Designing a minibinder against bacterial 3-isopropylmalate dehydratase

This site posed a problem of mixed chemistry. Its helices displayed leucines and isoleucines, which favor burial, right beside arginines, amides and a glutamate, which need water or a polar partner. A binder had to cover the first kind without stranding the second.

The target, a bacterial 3-isopropylmalate dehydratase: MGKVIYVLGDDISTDIIYPGRYMATVLPTETPKYVFNDIKELHQMLVENKFNPGDFIVAGKNFGCGSSREQAVSTLRGYDIKIIAKDFARIFLQNSINLGLPTYICPEIEASVGDELEIVGDKVINHTTGKEFKLIPHHKSRQAIIDAGGLIPYTRKKLLEERKQ

The 63-residue starting binder: QEFKITLEELKKMLEEEIAREYLAQYDEEFAEAIESGEELSEETLRRIQRLMEKEMQEYEEEQ

Structure prediction before any mutation:
Amino acid sequence: MGKVIYVLGDDISTDIIYPGRYMATVLPTETPKYVFNDIKELHQMLVENKFNPGDFIVAGKNFGCGSSREQAVSTLRGYDIKIIAKDFARIFLQNSINLGLPTYICPEIEASVGDELEIVGDKVINHTTGKEFKLIPHHKSRQAIIDAGGLIPYTRKKLLEERKQ
Amino acid sequence: QEFKITLEELKKMLEEEIAREYLAQYDEEFAEAIESGEELSEETLRRIQRLMEKEMQEYEEEQ
């Protein structure tokens, strides 16, 4: 169970998630410091740890649109926060899977800041409104990659297992 | 210690669409071959092999 800390609209670009001006000068391990840097309230909530582990950010359609900027994923991976969106841009979703960022696809999601959400199986329960919404699961092979922590650890694990046989 | 991948292991990994899409972000000739449907040259496979070995080595060092 977690609280909705922020509600975003449609078409949240990778530049909104991680501004391009930081791409050349920030170490890959330091990208979380600049998450949503131009949305001051959300940025401050995250960098000042004004949320609980497993809290939610809710977004609309096309989350992560724009450039294929993997820093938009790594910046989010620095926080124990769940991203629910109506859908994700293909390249952002692919980078999320490859880097092990959990994503929840929920086309009919309805939530406001402060709502209490719970993921149960293939659905999201909004306990504040009493409504339930269906999640679209990742394909099993993609979920296995996410569970392993990304493509590289997943692939290494598979190769080592195959070599044992 | 270095993590090595055979070309046969690499070709098997590349049967997965998600692996091909990931690697296309890092090598333009690979990306062009995947987009056009051309067969991958041995030279391109060797570059991708080295990339994967490097990524796995770096992952090991971060653990």

All structures and outcomes here came from computational predictions assessed at the interface, and none was measured. At the start, the binder's N-terminal loop and helices 1 and 4 gathered around the target stretch from I152 to R163, while helix 2 reached toward target Q94, N95, N98 and E70. Each round mutated the best design so far, the parent.

Round 1 modified binder helix 4 through Y59W, and predicted affinity rose. The tryptophan lay against target I152, P153 and R156, just as the tyrosine had. Its broader ring probably covered them more fully. Y59W was kept.

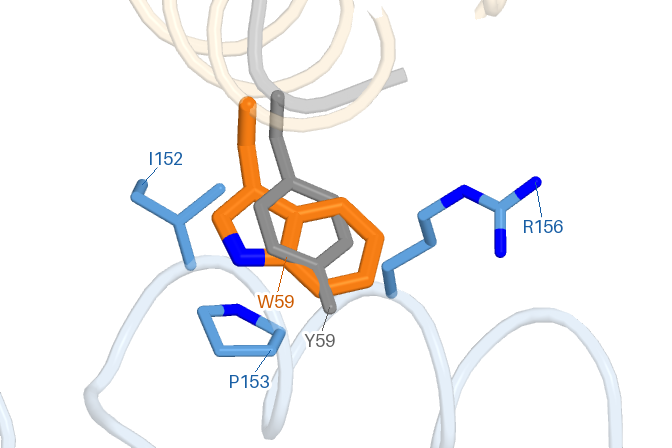
Y59W beside target I152, P153 and R156, with the old side chain gray, the new one orange and target residues blue. Dashes in these pictures mark polar contacts in a single prediction; the description keeps to bonds found in a majority of the models.

Round 2 paired M13Q in helix 1 with I18L in helix 2, and my read of the prediction was a large loss in affinity. M13 had rested on target T155 and L159, and I18 on I97 and I145, but the variant had no reliable placement. A polar amide may have suited the patch around L159 poorly, though I18L could also have contributed. The parent stayed.

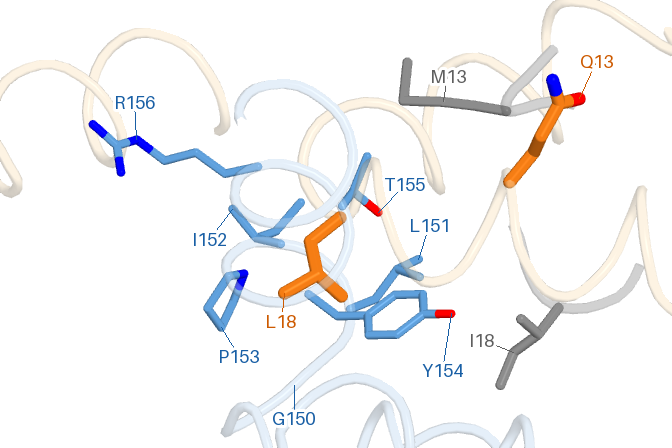
I18L and M13Q, overlaid on the earlier design's pose, near target G150 through R156.

Introducing M52A in round 3 left predicted binding about the same. The helix 4 methionine had touched target I152, and alanine made no lasting contact. That interaction seemed dispensable, perhaps because other binder residues also covered I152. With nothing gained, M52 remained.

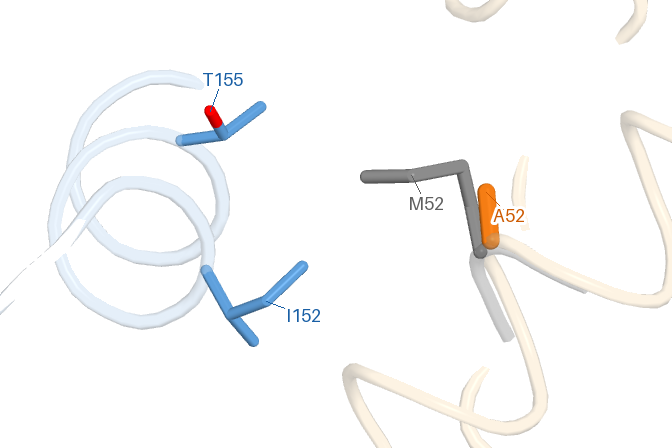
M52A with target I152 and T155.

Round 4 combined E17W and E21D in helix 2, and the predicted effect was much weaker binding. E17 had no persistent target partner, while E21 had hydrogen-bonded to target Q94. The variant could not be placed with confidence. Aspartate may have been too short, or tryptophan too bulky, and both were discarded.

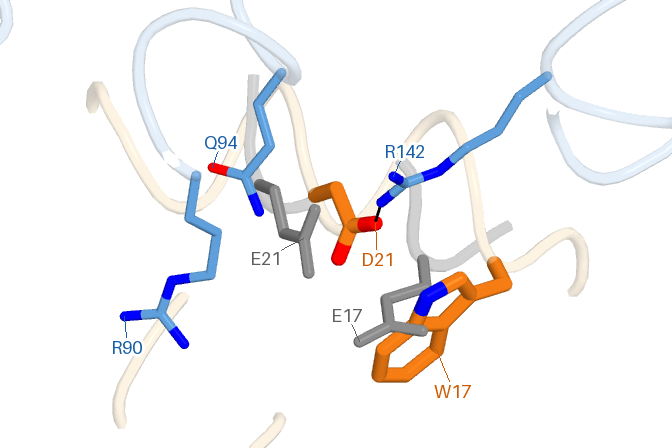
E17W and E21D near target R90, Q94 and R142.

With F3W in round 5, the modelled binder appeared to hold the target far less tightly. In the N-terminal loop, F3 had nestled against target R156, L159 and L160. Tryptophan gave no dependable pose, suggesting that this spot could not accommodate the larger ring. F3 stayed.

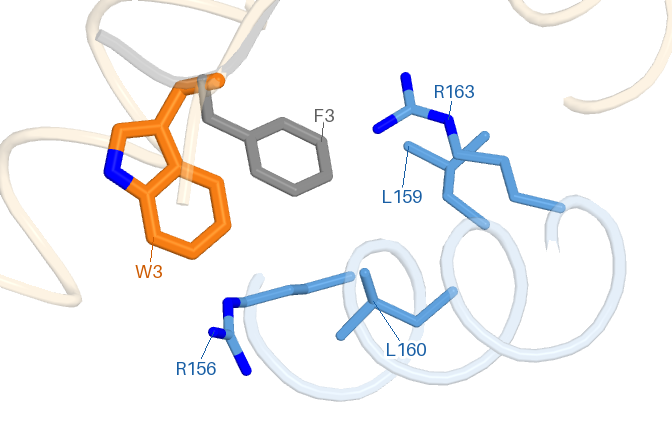
F3W among target R156, L159, L160 and R163.

The A19M variant of round 6 showed improved predicted binding. From helix 2, alanine had only grazed target L151, whereas methionine packed against both L151 and T155. Filling that space with a flexible nonpolar chain apparently outweighed the loss of binder I18's contact with target I97. A19M was carried forward.

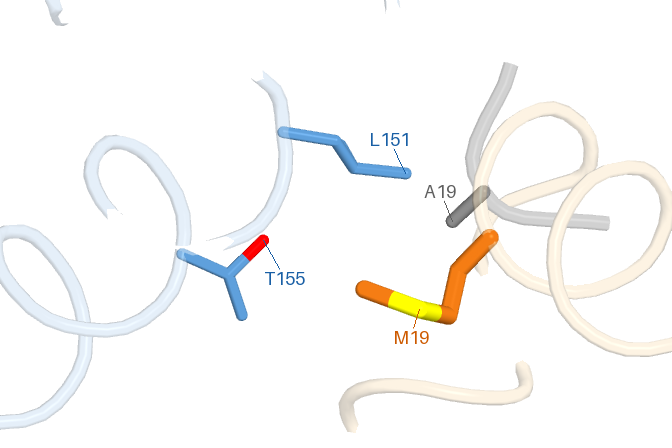
A19M with target L151 and T155.

Round 7 changed helix 4 through M56D, and computed affinity fell sharply. Methionine had lain across target I152, T155 and R156, and the variant had no convincing pose. Even with an arginine nearby, pressing a short carboxylate against a largely nonpolar surface was probably too costly. The parent was unchanged.

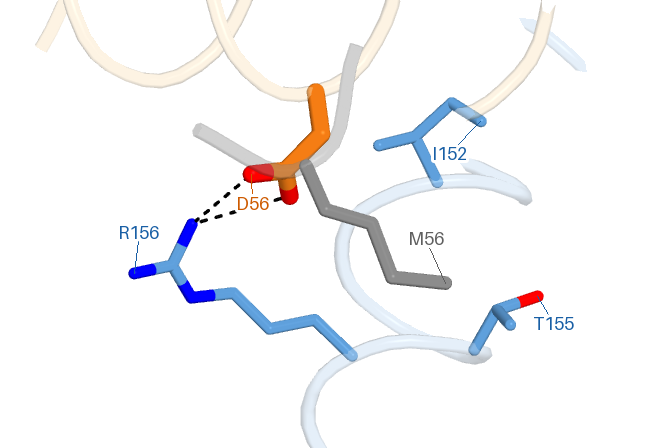
M56D with target I152, T155 and R156.

Round 8 brought Q25H in helix 2 together with the reversion W59Y, and the prediction pointed to a loss in affinity. Q25 had brushed target N95 and N98, while histidine found no stable partner. Y59 kept target P153 and R156 but lost I152. That agreed with round 1, although the histidine's share was unknown. Neither was kept.

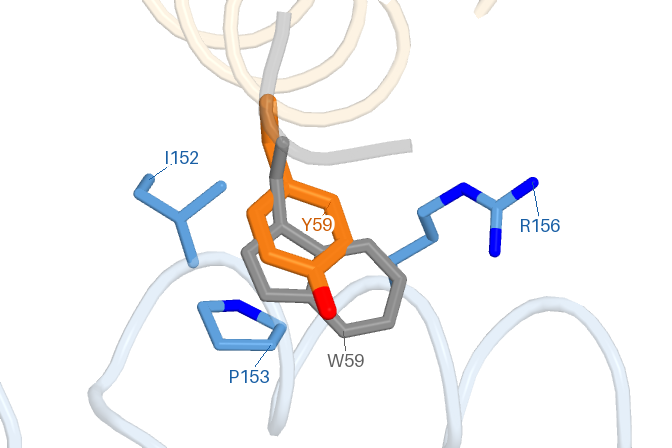
W59Y with target I152, P153 and R156.

Introducing E9K and Q25A in round 9 greatly lowered predicted binding. E9, in helix 1, had packed against target L159 and formed a salt bridge with R163, while Q25 had made only glancing contacts. No trustworthy pose emerged. Putting a positive charge beside R163 was my main suspect, but it was never tested alone. Both were dropped.

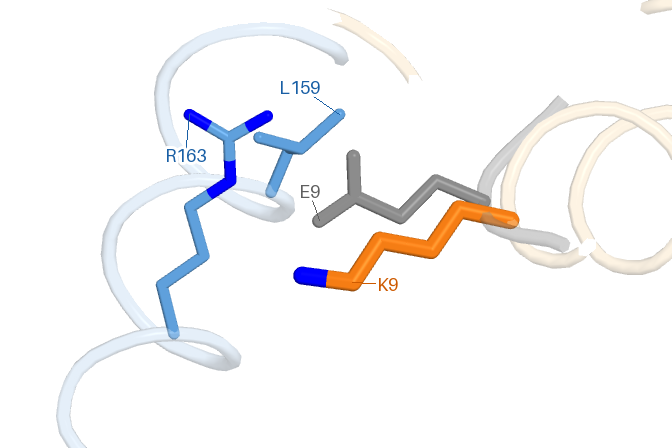
E9K, overlaid on the earlier design's pose, near target L159 and R163.

The likely effect of Y26R in round 10, going by the model, was stronger binding. The helix 2 tyrosine had hydrogen-bonded to target E70, and arginine turned that into a salt bridge. Complementing the glutamate's charge plausibly explained the gain. Y26R joined the parent.

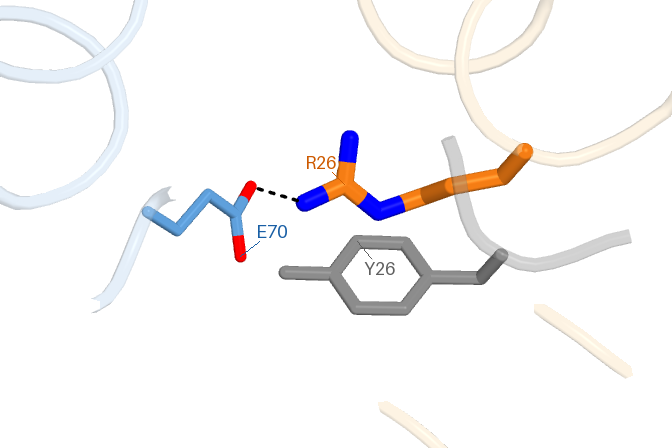
Y26R with target E70.

With M13L and E21H in round 11, the binder was predicted to bind more tightly. Leucine preserved methionine's contacts with target T155 and L159. E21 had by then only skimmed target Q94, whereas histidine packed against I91 and Q94 and hydrogen-bonded to N95. A ring offering both flat surface and polar nitrogens seemed well suited there, though the mutations' effects could not be separated. Both were adopted.

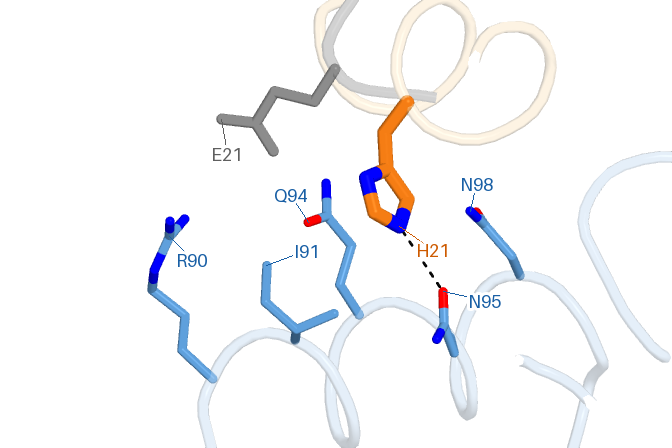
E21H with target R90, I91, Q94, N95 and N98.

The I5W variant of round 12 showed greatly reduced predicted binding. This loop isoleucine had touched target L159. Tryptophan added T155, and binder Q25 gained a hydrogen bond to target E70. However, binder L13 lost target L159 and binder H21 lost target I91, so the bulky ring may have displaced better packing. I5 was retained.

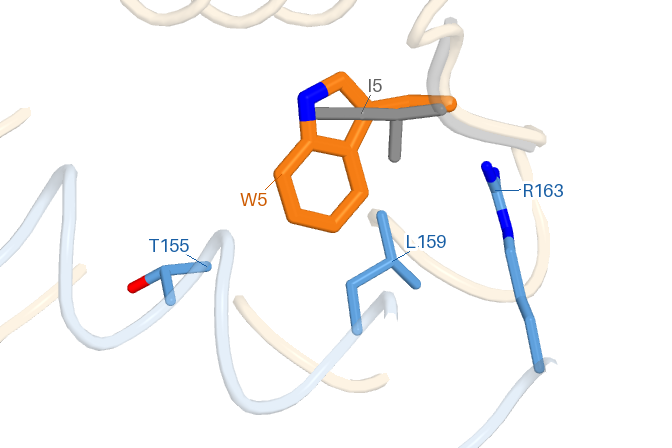
I5W with target T155, L159 and R163.

Round 13 altered the binder through M19E, and predicted affinity fell. Glutamate still touched target L151, but replaced methionine's packing on T155 with a hydrogen bond. That bond probably did not repay the cost of partly burying a charge. M19 stayed.

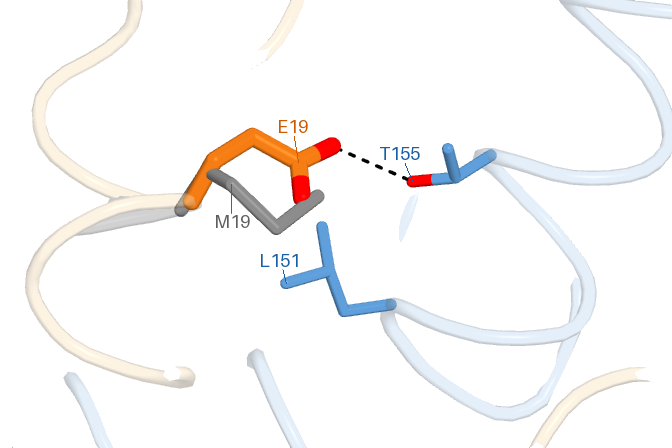
M19E with target L151 and T155.

Round 14 combined I18S and M56I, and I read the prediction as a gain in affinity. I18 had been leaning on target N98 and R142, whereas S18 hydrogen-bonded to N98 through the backbone. I56 kept target I152 and R156 but gave up T155 and L159, and binder E16 gained a salt bridge with target K158. The new polar contacts may have outweighed the lost packing, but neither mutation could be credited alone. Both went forward.

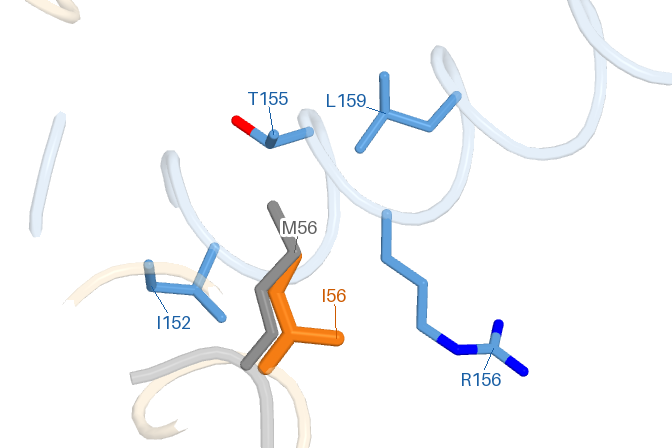
M56I with target I152, T155, R156 and L159.

Introducing L13F and I56F in round 15 left predicted binding essentially intact. F13 added target K158 to the leucine's contacts, and F56 regained target T155 and L159, but the salt bridge from binder E16 to K158 disappeared. Extra packing and the lost charge pair may have cancelled out. The parent stood.

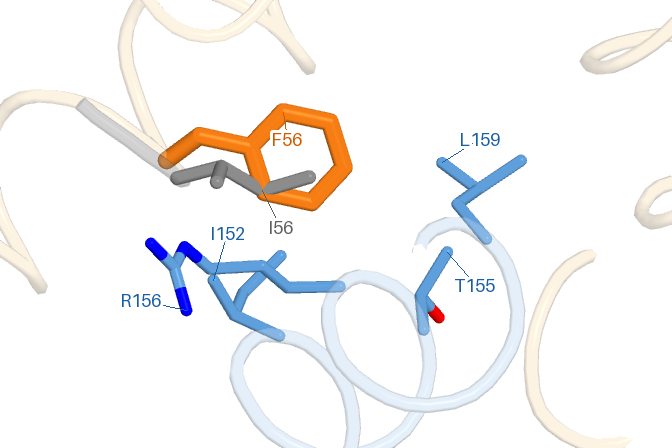
I56F with target I152, T155, R156 and L159.

Round 16 paired Y22D with I56L, and the computed effect was far weaker binding. Y22, in helix 2, had covered target N98, L151 and I152. Aspartate kept only L151 and sat near the like charge of target E70. L56 retained only target R156, while binder I5 and M52 lost target L159 and I152, respectively. Repulsion and the uncovering of I152 were both plausible causes, and neither mutation was kept.

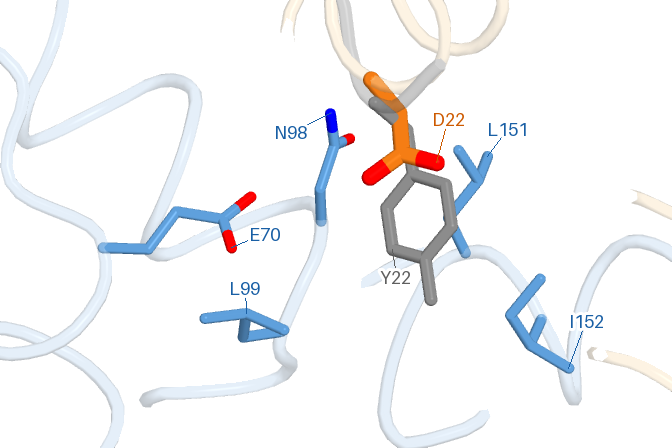
Y22D with target E70, N98, L99, L151 and I152.

The best design overall was the one from round 14, carrying M13L, I18S, A19M, E21H, Y26R, M56I and Y59W. It had a confidently modelled interface and was predicted to bind far better than the starting binder.

Its sequence: QEFKITLEELKKLLEEESMRHYLAQRDEEFAEAIESGEELSEETLRRIQRLMEKEIQEWEEEQ

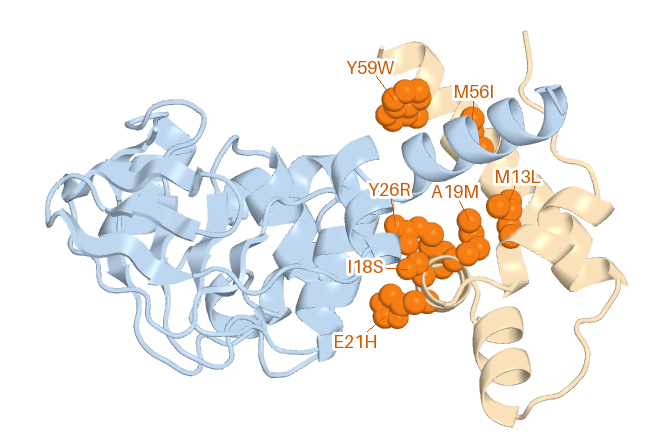
The final complex, with the target pale blue, the binder pale orange and side chains that differ from the start as orange spheres.

For this target, the predictions favored well-fitted nonpolar coverage of the stretch from L151 to L160. On the binder, that meant methionine at 19, tryptophan at 59, hydrophobic side chains at 13 and 56, and retaining F3, I5 and Y22. M52 mattered little. Around that core, the favored design met target charges with their opposites: binder R26 against E70, E9 against R163, E16 against K158 and E60 against R156. Binder H21, Q25 and the backbone at 18 supplied hydrogen bonds to target N95 and N98.

The predictions argued against tryptophan at binder positions 3 and 5 and against acids at 19 and 56. Less certainly, since those mutations came in pairs, they also disfavored glutamine at 13, aspartate at 21 or 22, and lysine at 9.